User: The target is a bacterial DUF2442 domain-containing protein.

Target sequence: MVSCYNTKYQHIGIVFIVTMPKLIKRLSEKPVISVEQVIYDGDYRIRLFFNNGVEQTVDFAPFFMASNHPQIRKYLDLQRFQHFTVEYGDLLWGDYDLCFPIADLYDNNI

Starting minibinder: NSEKLKIPEYKIEAFKEEDEESYIELFELLKEVLKELAKRKKFRKVSLVEAFLEEAEEVLESEDKEAIRRMFKKRRSQLIIKIDALNR

Folding the sequences together gives this model.
């Protein structure tokens, strides 16, 4: 127990340590995959370039059209959809208002 | 019934920004999702939780308030995406 610290983030860390045992040994030592660059490809398609040189073109239309969640379906508005960015190795909209798992983007399976 | 993920949507929508209780609630919700995914033998979706745990270990140790906030917002969004996809 870290008794010399008194911040709220120390409490979160303690909860993680106590409740999340070491069932994961640094995610199988795989290199961390991140998004380096994205290019709008028209409609609901985005070309993604990952840090290991892999490129994917992902079509988000099926995901948005199948969703029943209003905070997801709002991206059927193409102007909203086009305001994506790459920050901190993630493809995201807004302040992480929408962020797909990198593994799903990498596998082109959203 | 038993095939749908039964996580209450109100818990996801109730997240408050940068509140320690909201972060703990998200973490507990993530554990609940992990149990359900493991029960359904959807191991690929378990890797999302593994990625979160590894990131959390580093980010929480850093005590960088903005990195912590971003991490939890990111994982909240990814969890919503997965729950939505599982409930279709």
């Amino acid at each position: 127990m870290v008794s010399c610290y008194n911040t709220k983030y120390q409490h979160i860390g303690i909860v993680f340590i106590v409740t999340m045992p070491k069932l994961i040994k640094r995610l199988s030592e795989k290199p961390v995959i991140s998004v380096e660059q994205v290019i709008y490809d028209g409609d609901y398609r985005i070309r993604l370039f990952f840090n290991n040189g892999v490129e994917q073109t992902v079509d988000f239309a099926p995901f948005f059209m199948a969703s029943n969640h209003p905070q997801i379906r709002k991206y059927l508005d193409l102007q909203r959809f086009q305001h994506f960015t790459v920050e901190y190795g993630d493809l995201l909209w807004g302040d992480y208002d929408l962020c797909f798992p990198i593994a799903d983007l990498y596998d082109n399976n959203i | 019934n038993s095939e749908k993920l039964k996580i209450p949507e109100y818990k996801i929508e109730a997240f408050k920004e940068e509140d320690e209780e909201s972060y703990i609630e998200l973490f507990e919700l993530l554990k609940e999702v992990l149990k359900e995914l493991a029960k359904r033998k959807k191991f690929r979706k378990v890797s999302l939780v593994e990625a979160f745990l590894e990131e959390a270990e580093e980010v929480l140790e850093s005590e960088d308030k903005e990195a912590i906030r971003r991490m939890f917002k990111k994982r909240r969004s990814q969890l919503i995406i997965k729950i939505d996809a599982l409930n279709r």

Advisor: Every structure here, and every verdict on whether binding rises, falls or holds, is computed rather than measured.

User: What do S77A and Q78N together do to the interaction with the target?

Advisor: They are predicted to tighten it, and this mutant becomes the incumbent. In binder helix 4, S77 touches target L98 and hydrogen-bonds to the backbone of C99, while Q78 lies against target F100 and P101. Afterward, A77 rests on C99, and the shorter N78 takes over the backbone hydrogen bond while still touching P101. The pair may fit this loop more closely, but this mutant cannot apportion the credit.

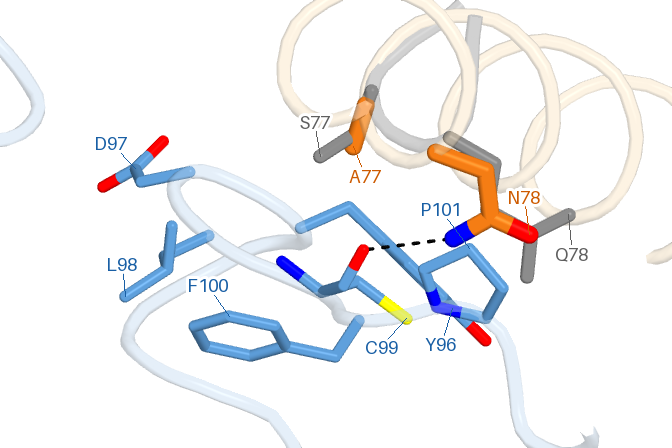
S77A and Q78N beside target residues Y96 to P101, with old side chains gray, new ones orange and the target's residues blue. The close-ups each come from a single predicted structure, whose polar contacts are dashed; a bond that most other predictions lack is treated as absent in the text.

User: Is K82F expected to keep, gain or lose binding?

Advisor: It is likely to gain binding, so F82 joins the incumbent. K82, in helix 4, forms a salt bridge with target D104. F82 gives that up to lie against target P101, and aromatic rings often pair well with proline. The binder also repositions, bringing its D84 to target H69 and the backbone of N68, so the gain may not be wholly local.

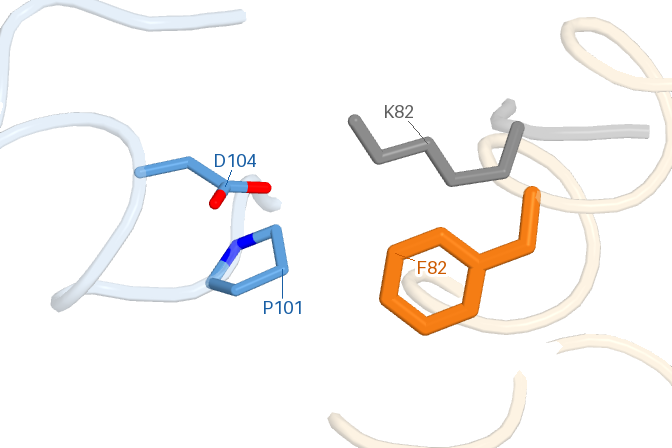
K82F near target P101 and D104, with the old binder laid onto the new pose.

User: In which direction does F82W shift affinity?

Advisor: Downward, by prediction, so F82 stays. Tryptophan keeps the contact with target P101 and adds a hydrogen bond to D104, but binder D84 loses its bond to the target's N68 backbone, and binder E61 its salt bridge with target K22. The larger ring may disturb the fit elsewhere.

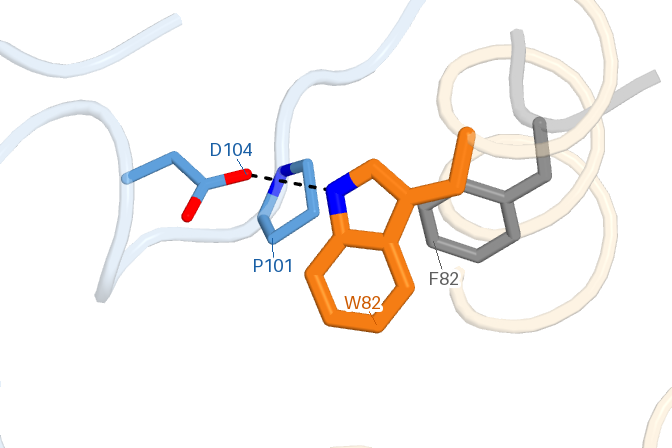
F82W with target P101 and D104.

User: Would L48F be worth keeping for binding purposes?

Advisor: No, predicted binding declines. In the incumbent, L48 of helix 3 only grazes target A103 and D104. F48 presses against P101 and A103, and the binder moves. With F82 already at P101, another ring may crowd this patch.

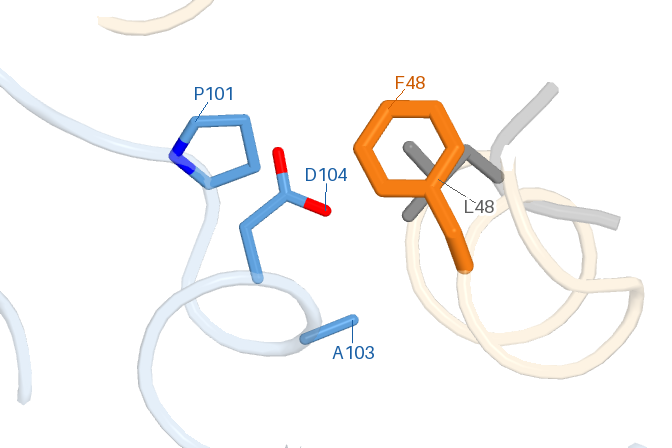
L48F with target P101, A103 and D104.

User: Are E57Q and R88W together tolerated without loss of affinity?

Advisor: No, predicted affinity falls sharply, and both are dropped. E57 in helix 3 touches target I17, and R88 at the binder's end touches target A66. Neither replacement holds a lasting contact, and the binding position changes. Either substitution, or both, could be responsible.

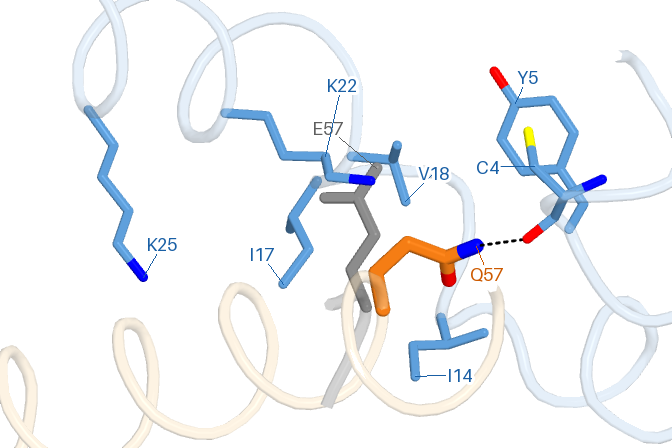
E57Q with nearby target residues, including I14, I17, V18, K22 and K25.

User: What does E9W do to the interaction?

Advisor: It loosens it greatly in the prediction, so the incumbent stands. E9, in helix 1, just brushes target H69. Tryptophan makes fuller contact with that histidine, but the binder is displaced and its E61 loses the salt bridge with target K22. A bulky, rigid ring may fit here only by moving the rest of the binder.

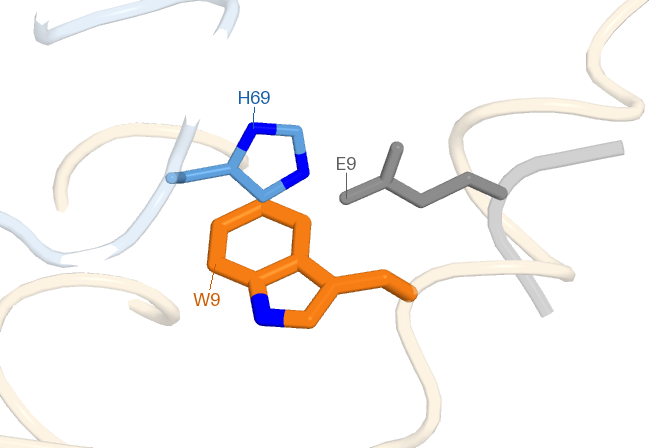
E9W with target H69.

User: Should N78Q keep, gain or lose binding?

Advisor: It is likely to keep it, and N78 remains. Restoring glutamine trades the hydrogen bond to the target's C99 backbone for contact with F100, while P101 stays in reach. Either amide seems to serve. That hints that S77A mattered more in the earlier pair, although F82 was absent then.

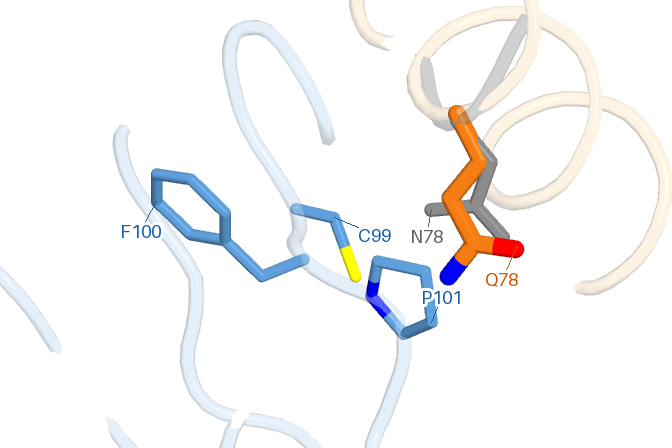
N78Q with target C99, F100 and P101.

User: Which way does A77L move affinity?

Advisor: Steeply downward in the prediction, so A77 stays. Alanine sits directly against target C99, whereas the leucine mutant has no reliably modelled binding position. Serine and alanine both fit here, which suggests the gap between helix 4 and the target loop admits only a small side chain.

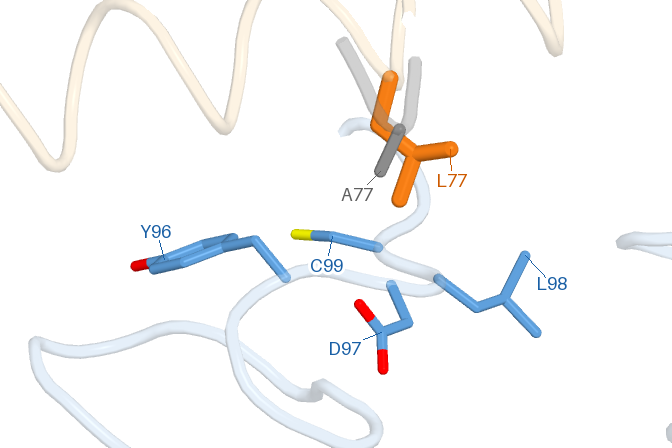
A77L with target Y96, D97, L98 and C99.

User: If Y23H and E54D were adopted together, would they be worth keeping?

Advisor: No, predicted binding declines severely, and the mutant cannot be placed on the target with confidence. Neither Y23 in helix 2 nor E54 in helix 3 consistently touches the target in the incumbent, so contacts do not explain this. Aspartate favors helices less than glutamate, and Y23 might support the binder's fold, but both ideas are conjecture.

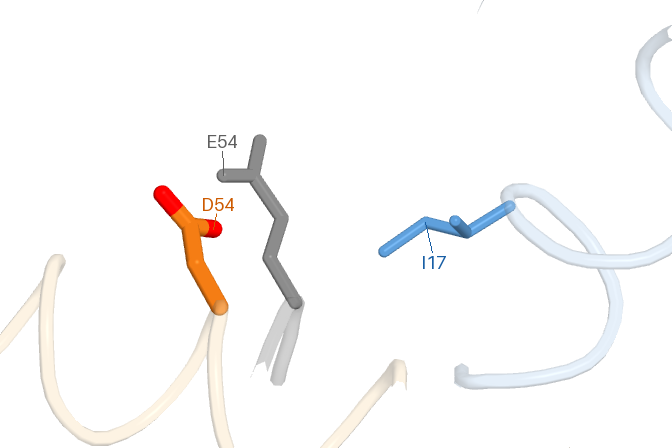
E54D near target I17, with the mutant laid onto the earlier design's pose.

User: Is I81D tolerated without loss of affinity?

Advisor: No, a large loss is predicted, and I81 is retained. From helix 4, it nestles among target F63, L98 and F100. With aspartate, no dependable binding arrangement emerges. The likely reason is that it removes hydrophobic contact and puts a charge where shedding water is costly.

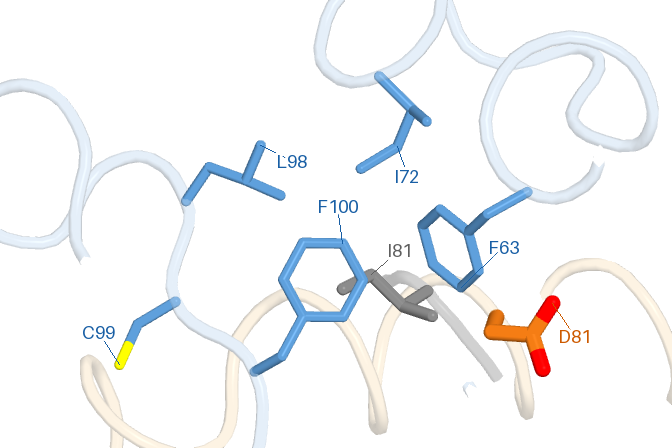
I81D with target F63, I72, L98, C99 and F100.

User: How does F52L affect the interaction?

Advisor: It is predicted to loosen it, so F52 stays. This helix 3 ring leans on target P101 in the incumbent. Leucine makes no lasting target contact, and the binder settles differently. Being hydrophobic is apparently insufficient without the ring's reach.

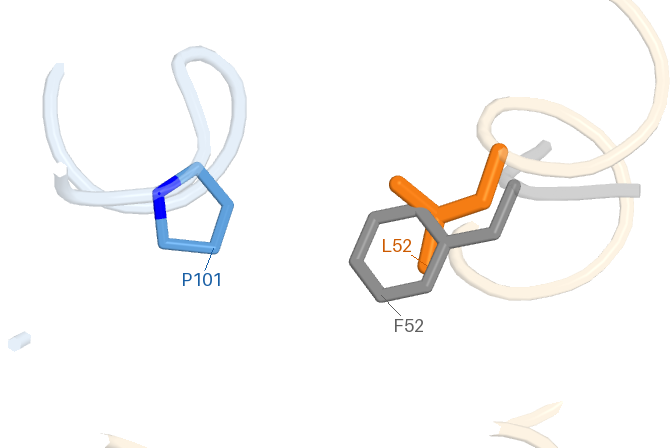
F52L with target P101.

User: Is I24L expected to keep, gain or lose binding?

Advisor: It is likely to keep it, leaving the incumbent unchanged. Both residues touch target I12 from helix 2, so that contact seems indifferent to branching. The salt bridge from binder E61 to target K22 disappears here too, so its loss alone probably does not explain the earlier declines.

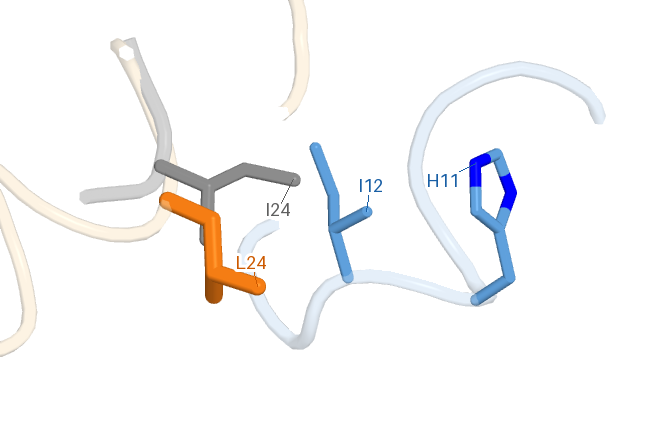
I24L with target H11 and I12.

User: In which direction does E9M shift affinity?

Advisor: Upward, by prediction, and M9 enters the incumbent. Methionine lies against target H69, which glutamate only skims. Binder E13 also gains a hydrogen bond to H69, while binder D84 loses touch with it. Tryptophan reached the same histidine, so the difference may be that a slender, flexible chain does so without displacing the binder.

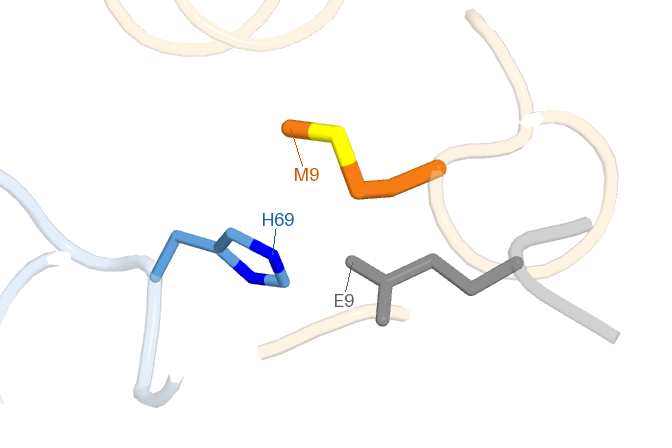
E9M with target H69.

User: Would E13D be worth adopting?

Advisor: No, computed binding declines. E13 in helix 1 hydrogen-bonds to target H69, and aspartate, with the same charge but one carbon fewer, seems too short to do so. The binder also shifts, parting its F52 from target P101 and its R44 from the target's A103 backbone.

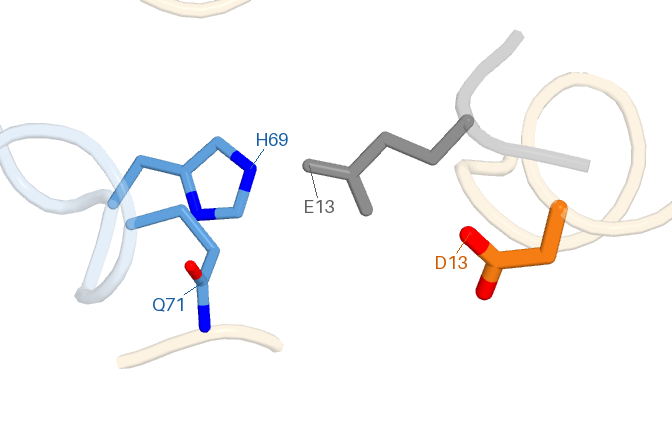
E13D with target H69 and Q71.

User: Are K42N and R88Q together tolerated?

Advisor: No, predicted affinity is lost, and neither is kept. Loop position 42 has no regular target contact with either residue, and Q88 touches target A66 as R88 does. The binder moves and its F52 leaves target P101, but the local contacts do not show why, or which substitution is responsible.

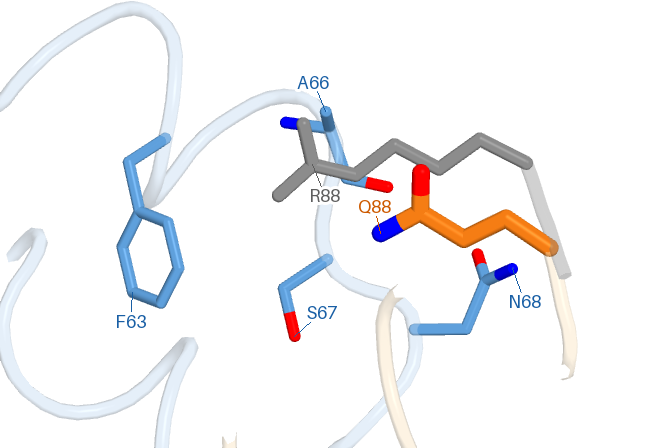
R88Q with target F63, A66, S67 and N68.

User: What does S2R do to the interaction?

Advisor: Nothing notable; the interaction is predicted to hold, and S2 stays. Neither serine nor arginine engages the target from this loop at the binder's start, although the modelled placement changes.

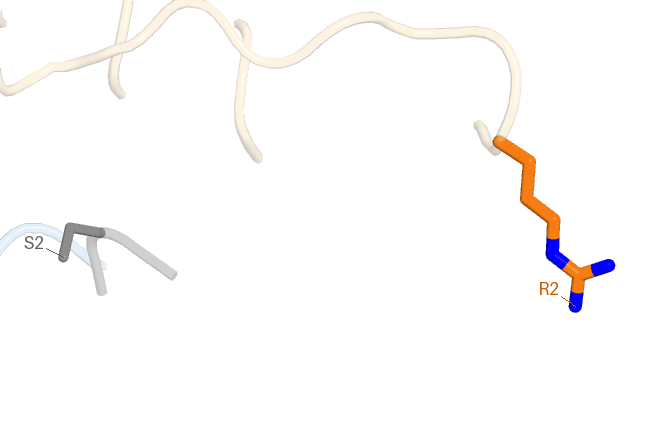
S2R with the old binder laid onto the new pose and no target residue close enough to draw.

User: Which design is best overall?

Advisor: The incumbent carrying E9M, S77A, Q78N and K82F. It is predicted to bind far better than the starting design, with a confidently modelled interface.

Final sequence: NSEKLKIPMYKIEAFKEEDEESYIELFELLKEVLKELAKRKKFRKVSLVEAFLEEAEEVLESEDKEAIRRMFKKRRANLIIFIDALNR

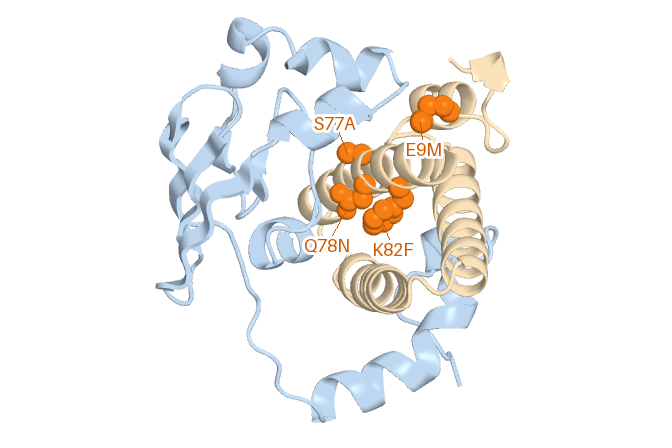
The final complex, with the target pale blue, the binder pale orange and side chains that differ from the start as orange spheres.

User: What does this target want from a binder?

Advisor: The predictions favor a close fit of helix 4 against the target loop from L98 to P101. That means a small residue at binder position 77, either amide at 78, and hydrophobic I81 among target F63, L98 and F100. Around target P101, they favor phenylalanine at binder positions 52 and 82 and leucine at 48. At target H69, they favor flexible M9 and the full reach of E13.

Charged contacts surround this core in the final model: binder R44 and K45 pair with target D104, K73 with target D95, K74 with target D90, and E58 with target K25. Binder D84 hydrogen-bonds to target S67 and N68. None of these was tested by substitution.

The predictions argue against bulk at 77, aspartate at 81, tryptophan at 9 or 82, a ring at 48, and shorter side chains at 13 or 52. An added contact does not by itself improve predicted binding, since several mutants gain one and still fare worse.